The target is phosphoenolpyruvate--glycerone phosphotransferase from Bacillales.

Target sequence: MTQKVGIIIVSHSFQIGEGVKVLIDQVIEDVPISLACGTEDNDIGTSIEKIQGAIEQVASDSGAIIFYDLGSAKMNAEMAIELLESSSIRIAEEIPVVEGSYIAAVESNLGKSLEEIMSSLEKIKINM

Starting nanobody, numbered sequentially along the chain: QVQLVETGGGLVQAGGSLRLSCVASGGNVIIGFTGWFRQAPGKERDFVAGIAYLINIAYYQDSVKGRFTISRDNAKNTVYLQMNSLKPEDTAVYYCKAIVRPRDSYSPRLDVWGRGTLVTVSS

Structure prediction before any mutation:
Amino acid sequence: MTQKVGIIIVSHSFQIGEGVKVLIDQVIEDVPISLACGTEDNDIGTSIEKIQGAIEQVASDSGAIIFYDLGSAKMNAEMAIELLESSSIRIAEEIPVVEGSYIAAVESNLGKSLEEIMSSLEKIKINM
Amino acid sequence: QVQLVETGGGLVQAGGSLRLSCVASGGNVIIGFTGWFRQAPGKERDFVAGIAYLINIAYYQDSVKGRFTISRDNAKNTVYLQMNSLKPEDTAVYYCKAIVRPRDSYSPRLDVWGRGTLVTVSS
Repeated sequence: MTQKVGIIIVSHSFQIGEGVKVLIDQVIEDVPISLACGTEDNDIGTSIEKIQGAIEQVASDSGAIIFYDLGSAKMNAEMAIELLESSSIRIAEEIPVVEGSYIAAVESNLGKSLEEIMSSLEKIKINM
Repeated sequence: QVQLVETGGGLVQAGGSLRLSCVASGGNVIIGFTGWFRQAPGKERDFVAGIAYLINIAYYQDSVKGRFTISRDNAKNTVYLQMNSLKPEDTAVYYCKAIVRPRDSYSPRLDVWGRGTLVTVSS
């Protein structure tokens, strides 16, 4: 049983993460989605522990992609991957969290591989 | 109560063209994605082309790229599949499928299929 490529939303704000999930839900059937938003106390910020849990929620041989809102979320995502020693989790660097996660959701729902999805995301990198 | 109805199938010679239409009606829903799938006799349904509504991005199976074009007319709730340079291998029943949600945000996502339209491409 092959799981679809997972989508992980890391955000400083719970409301941002939930809003992105609402958009993605319009285009998926069985794509795994997890959120890691806010600190452990649900204040503005991110939590390595929440990111680790979100990775574990969607982890599979098919891999997963982390999308993040602001730069410090990237650092915590990198640390979480390192601590889990995961090789199948990619971070969508310099990719807008809304557009990127939506495109990844559509492509994962169509059964595209991690590398195919990452290749598509290269086309929408922020160049500013 | 959402219905999808396909039209435009028929018999055509190899090299010819057909345009399929998928009209969505009924229900109080939001459509996020519509795709065309095809099923040849004894085969499973295969993805052909699809369009994601929010950013209007189209996707195609490799074997139809450059020959088929998917498009959408939002005002008519219709998705089209323009099929050019048809080959006998394109012979199948073509189905449209939509991923929909009821307008209330509480209801789960639903997959809706049309009843299909037959395309026969003679050699």

All structures and binding effects described here are computed, and only experiments could confirm them.

The first variant combines A52->I in the binder's CDR2 with L110->E in its CDR3. A52 rests against target Y102 and V106, while the binder's L110 has no lasting target contact. Predicted affinity falls sharply, and the model finds no reliable binding position. Isoleucine may crowd the target helix, or the new charge may disturb CDR3. The starting design remains the template for further mutations.

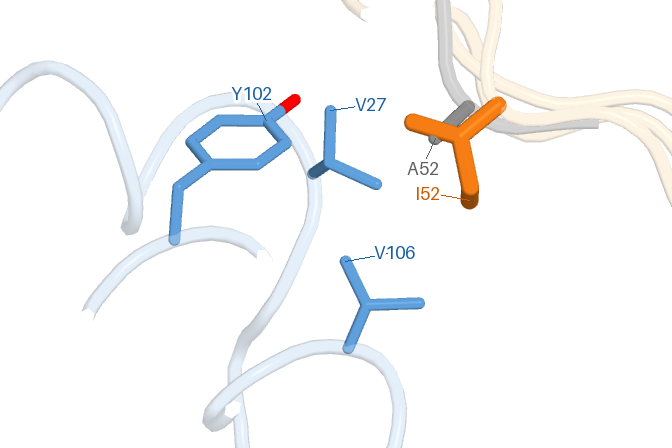
A52->I beside target V27, Y102 and V106, with the old side chain in gray, the new one in orange and target residues in blue. Each close-up shows one of several predicted models, with close polar atoms joined by dashes; some don't hold up in repeat predictions, and the text doesn't count them.

The next variant pairs I30->V in CDR1 with Y59->S in CDR2. I30 only grazes target Q26, whereas Y59 lies across target V106, E107 and L110 and hydrogen-bonds to E107. Computed binding goes far down, leaving the complex uncertain. Serine keeps a hydroxyl but lacks the ring that covers the hydrophobic residues and provides the reach to E107, making it the likelier cause.

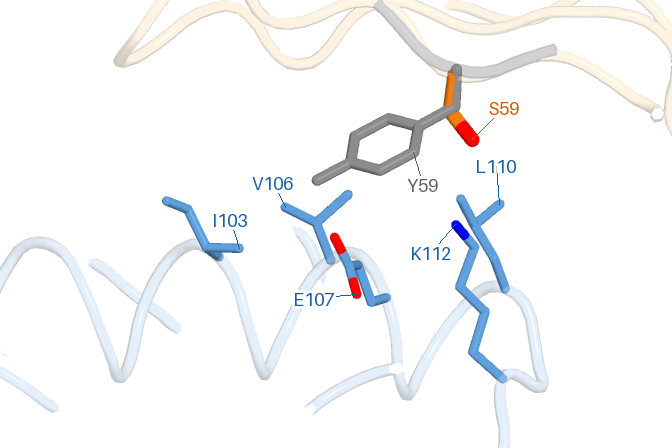
Y59->S, overlaid on the template's pose, near target V106, E107 and L110.

Y59->E changes the same tyrosine, together with G32->N at a CDR1 glycine that brushes target Q26, V27 and Y102. The pair is computed to be strongly unfavorable, and no convincing complex emerges. Glutamate would place a negative charge near target E107 while removing the aromatic surface, a plausible double penalty.

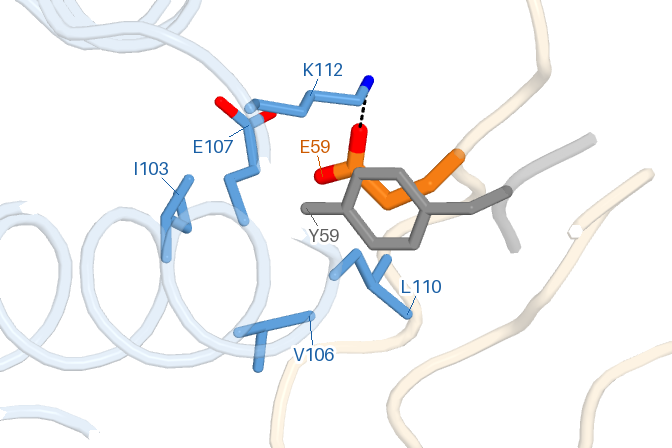
Y59->E with target V106, E107, L110 and K112.

G32->N is then combined with A52->V, at the alanine touching target Y102 and V106. Predicted affinity is about the same, and the template is retained. N32 hydrogen-bonds to the backbone of target Q26 and meets V27, while V52 keeps alanine's partners. Other contacts shift: binder R109 gains a salt bridge to target E29 as K97 loses one, and F33 leaves target V106. Gains and losses may cancel. Since asparagine is tolerated here, Y59->E probably drove the previous decline.

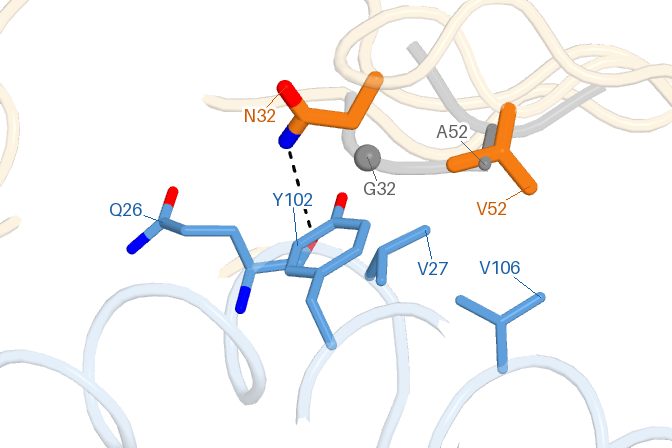
A52->V and G32->N among target Q26, V27, Y102 and V106.

I30->V, at the light contact with target Q26, now accompanies P108->G, at a CDR3 proline with no persistent target contact. The modelled interaction gets stronger, and this variant becomes the template. Neither new residue adds a contact, but binder F33 reaches target L110, Y106 meets target V22, and R101 takes over from R109 in bonding to the backbone of target I28. Glycine may let CDR3 settle differently, though the credit cannot be divided. The result also supports blaming Y59->S for the earlier loss.

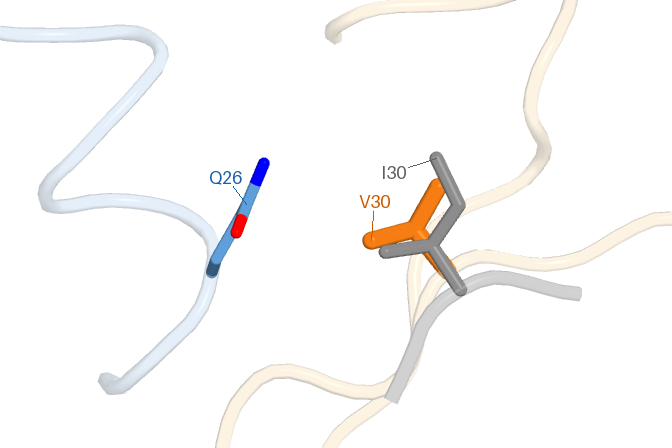
I30->V next to target Q26.

On this template, A52->R replaces the alanine against target Y102 and V106, and Y106->W enlarges the CDR3 ring touching target V22. These mutations are expected to hurt badly, and the binder's placement becomes unreliable. A long, charged arginine seems ill suited to a hydrophobic spot that accepts alanine or valine, although tryptophan could also contribute.

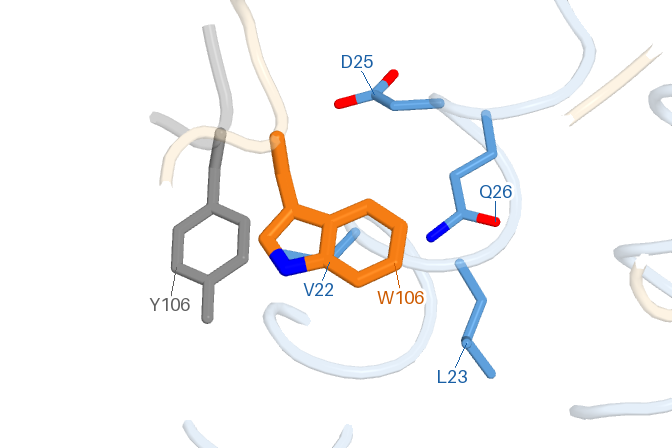
Y106->W, overlaid on the template's pose, near target V22, L23, D25 and Q26.

Two CDR1 neighbors change in G32->S and F33->I. The glycine skims target Q26, V27 and Y102, and the phenylalanine leans on target V106 and L110. Computed binding drops steeply, with no well-defined complex. Isoleucine is hydrophobic but shorter and branched near the backbone, so it may not reproduce the ring's fit. Serine may also alter the loop.

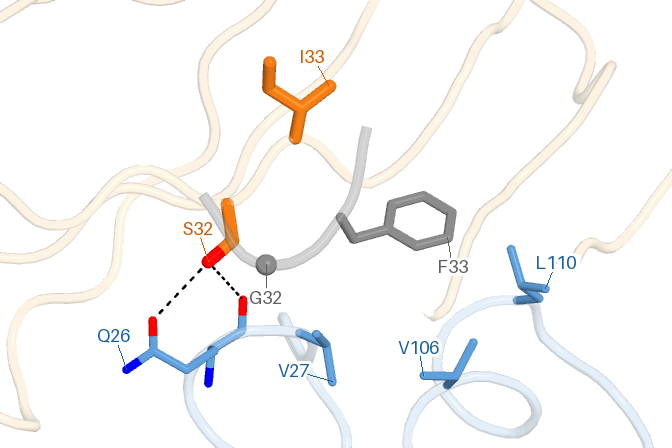
F33->I and G32->S with target Q26, V27, V106 and L110.

Y59->W comes with K97->A in CDR3. In this template Y59 touches target K112 as well as V106, E107 and L110, and K97 forms a salt bridge with target E29. The modelled interaction gets much weaker, and its geometry is uncertain. Tryptophan is aromatic but bulkier and lacks tyrosine's hydroxyl, while alanine cannot pair with E29. Either change could be responsible.

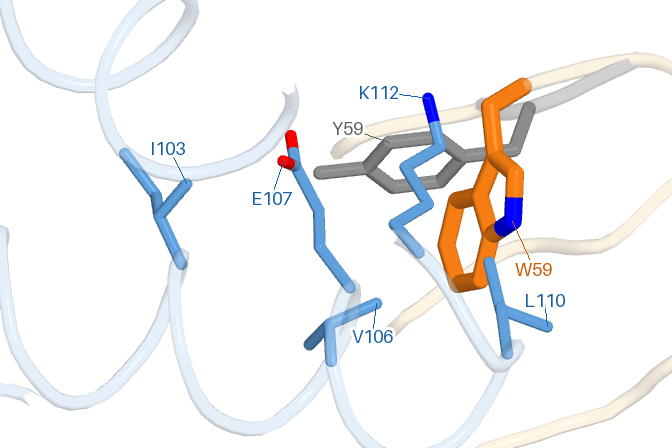
Y59->W, overlaid on the template's pose, beside target V106, E107, L110 and K112.

F33->A removes the ring from target V106 and L110, while D111->N neutralizes a CDR3 aspartate lying against the like-charged target E29. Predicted affinity falls. A33 makes only faint contact with target Q26 and V27, N111 hydrogen-bonds to E29, and binder R101 loses its bond to the backbone of target I28. Relieving the repulsion looks helpful in itself, so the lost hydrophobic contact probably outweighs it.

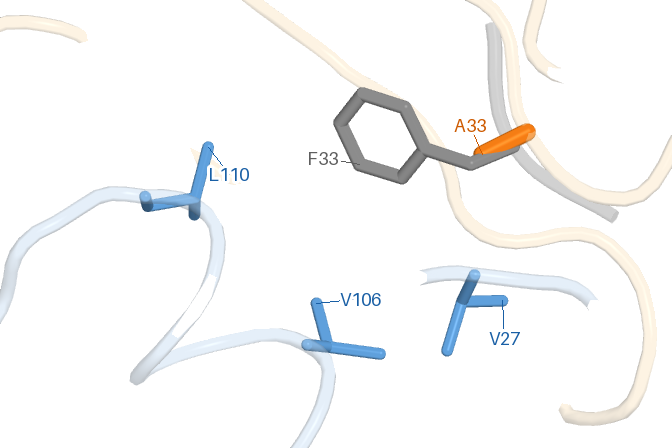
F33->A with target V27, V106 and L110.

G32->W puts a large ring at the glycine near target Q26, V27 and Y102, and Y59->K replaces the tyrosine spanning target V106, E107 and L110. Computed binding goes down a long way, and the model cannot place the binder with confidence. Lysine could in principle pair with E107, but it offers no flat surface, and tryptophan may not fit where glycine sat.

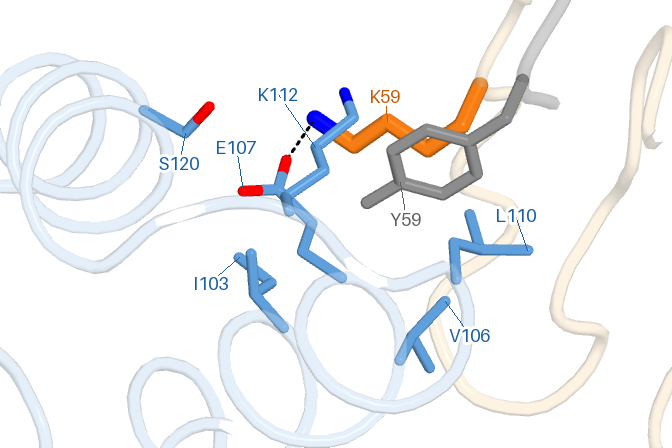
Y59->K near target V106, E107, L110 and K112.

Both A52->P and Y59->R lie in CDR2, where the old residues share target V106 and also touch Y102 and E107, respectively. The combination is computed to be highly unfavorable, again without a dependable complex. Proline may distort the backbone, and arginine, despite its flat, positively charged tip, may be a poor substitute for an aromatic ring.

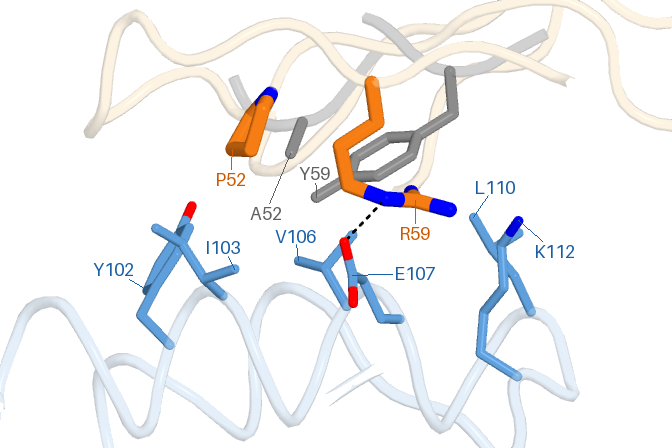
Y59->R and A52->P among target Y102, V106, E107 and L110.

I55->L in CDR2 is paired with I99->L in CDR3. I55 contacts target Y102 and I103, and I99 lies along target V27, I28 and E29. Predicted affinity rises, and both leucines are carried into the new template. Each keeps the same partners, while binder D111 no longer presses against target E29, though it remains close. Moving the side-chain branch away from the backbone may improve the fit, but neither mutation is tested alone.

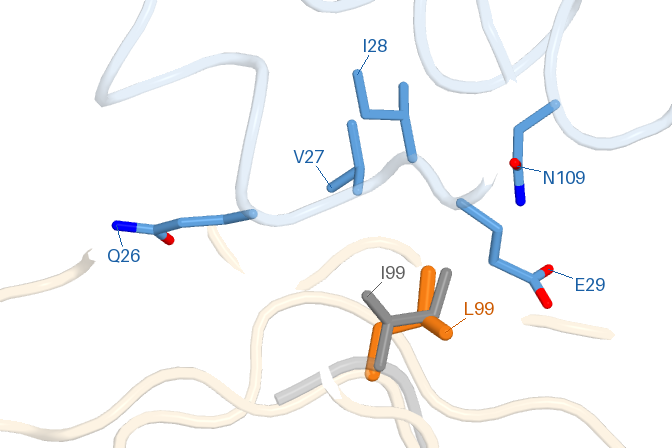
I99->L beside target V27, I28 and E29.

L99->A shortens that new CDR3 leucine, and R101->I replaces an arginine that hydrogen-bonds to the backbone of target D25 and I28 and touches Q26. The modelled interaction weakens greatly. A99 leaves target V27, I28 and E29 and just brushes Q26, while I101 keeps only the Q26 contact. Binder R109 picks up a bond to the I28 backbone, apparently too little to offset the lost packing and polar contacts.

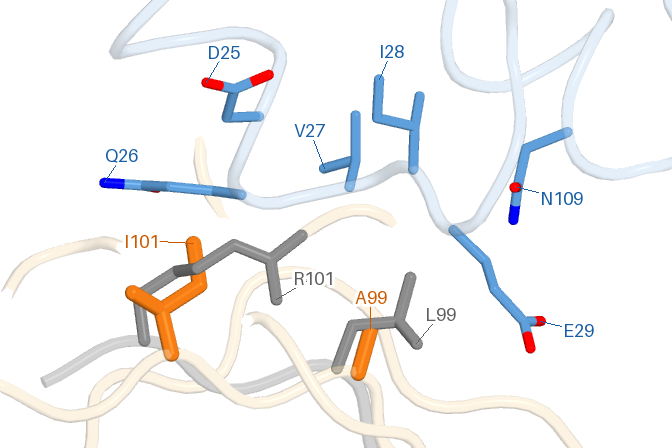
L99->A and R101->I along target D25, Q26, V27, I28 and E29.

Y59->G and D111->G strip the side chains from the tyrosine over target V106, E107 and L110 and the aspartate near target E29. This is expected to hurt substantially. G59 retains only a trace of contact with target L110, G111 has no stable partner, and binder R109 loses a salt bridge to target D25. Binder F33, L54 and I57 gain hydrophobic contacts, but neither these nor the removal of a like charge seems to make up for the tyrosine.

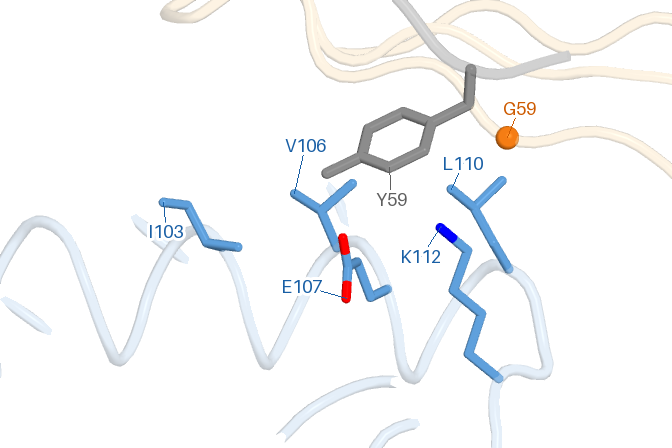
Y59->G with target V106, E107, L110 and K112.

Y53->D alters a CDR2 residue that only skims target Y102, while R101->H replaces the arginine bonded to the backbone of target D25 and I28. Computed binding goes down. D53 stays marginal, and H101 touches target Q26 without making the backbone bonds. Histidine is shorter and mostly neutral, which may suit this acidic stretch less well, though the added aspartate could share the blame.

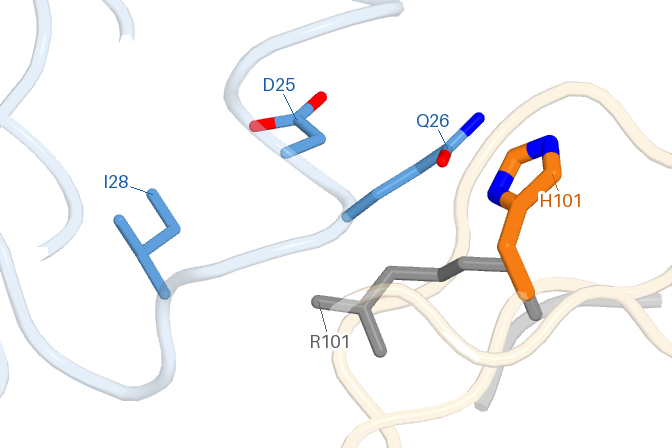
R101->H near target D25, Q26 and I28.

The same positions, one at the edge of target Y102 and the other bonded to the target backbone, next receive Y53->H and R101->F. Here too the modelled interaction gets weaker. H53 hardly engages Y102, F101 keeps only the Q26 contact, and binder L55 loses touch with target I103. A nonpolar ring can supply neither charge nor hydrogen bonds, a likely cost, although position 53 has changed as well.

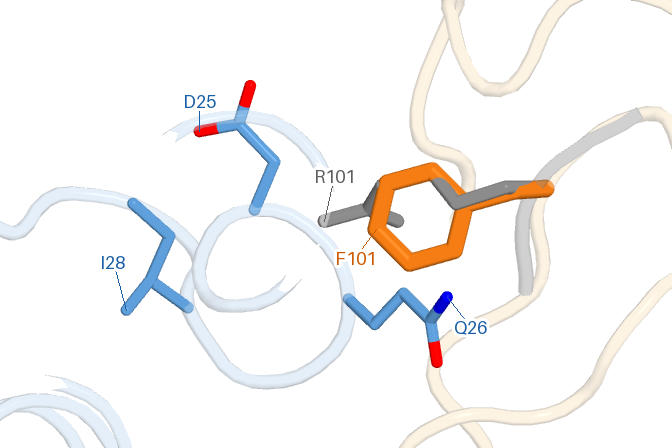
R101->F near target D25, Q26 and I28.

L54->V changes a CDR2 residue that contacts target Y102 through both packing and a backbone hydrogen bond, and R101->K changes the arginine beside target D25, Q26 and I28. Predicted affinity is essentially unchanged, so the template stays. V54 preserves both Y102 interactions and adds target L23. K101 lies against target D25 and Q26 without arginine's backbone bonds. A long, positive side chain may therefore matter more than those particular bonds, unless valine is masking a loss.

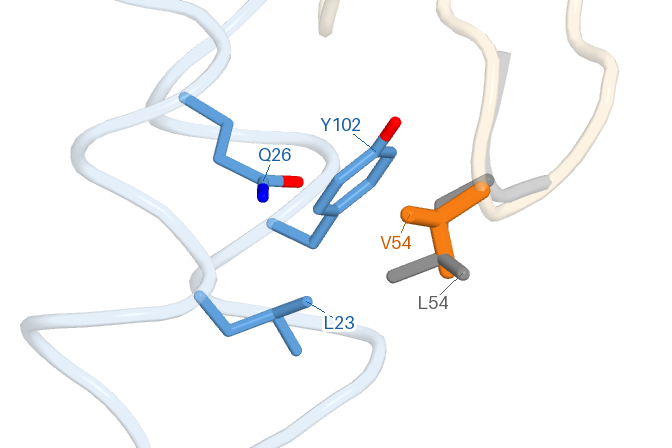
L54->V with target L23, Q26 and Y102.

V30->L and G32->T enlarge two CDR1 residues that both lightly touch target Q26. The pair is computed to be very unfavorable. L30 remains peripheral, while T32 meets Q26 and hydrogen-bonds to its backbone, and binder L99 loses contact with target I28. Asparagine made a similar bond without an overall penalty, so the contacts do not readily explain a drop this large. Threonine's branching might strain the loop.

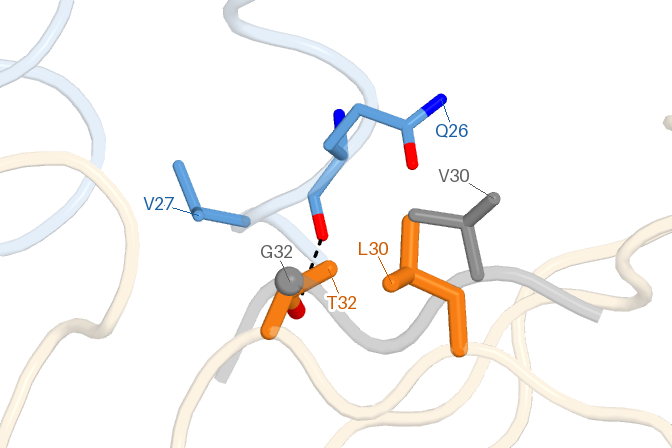
G32->T and V30->L beside target Q26 and V27.

The best design overall is the last template, carrying I30->V, I55->L, I99->L and P108->G. Its interface is modelled with confidence, and its predicted binding is far stronger than that of the starting nanobody.

Final sequence: QVQLVETGGGLVQAGGSLRLSCVASGGNVVIGFTGWFRQAPGKERDFVAGIAYLLNIAYYQDSVKGRFTISRDNAKNTVYLQMNSLKPEDTAVYYCKALVRPRDSYSGRLDVWGRGTLVTVSS

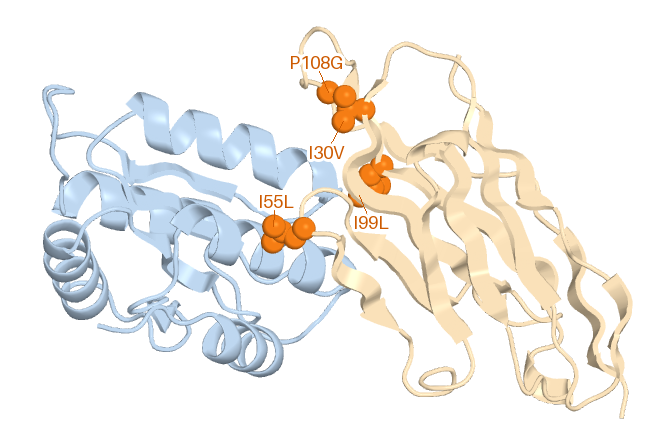
The final complex, with the target in pale blue, the binder in pale orange and the side chains that differ from the start as orange spheres.

The predictions favor a binder that covers the hydrophobic helix face formed by target Y102, I103, V106 and L110. Tyrosine at binder position 59 appears central, combining a ring with a hydrogen bond to target E107: every variant replacing it fares far worse, although each carries a second mutation. Binder F33 and framework F47 add aromatic cover, position 52 suits alanine or valine, and aliphatic residues at 54, 55 and 57 meet target Y102 and I103.

Along the target stretch from D25 to E29, the models favor leucine at binder position 99, surrounded by positive side chains: K97 for target E29, R109 for target D25, and arginine or perhaps lysine at 101. Valine at 30 and glycine at 108 are favored as a pair, possibly through loop shape. The changes to avoid, on these predictions, are replacing the aromatics at 33 and 59, putting large residues or proline at 52, shrinking 99 and removing the charge at 101. Glycine is the safest choice at 32, where an extra hydrogen bond brings no computed gain.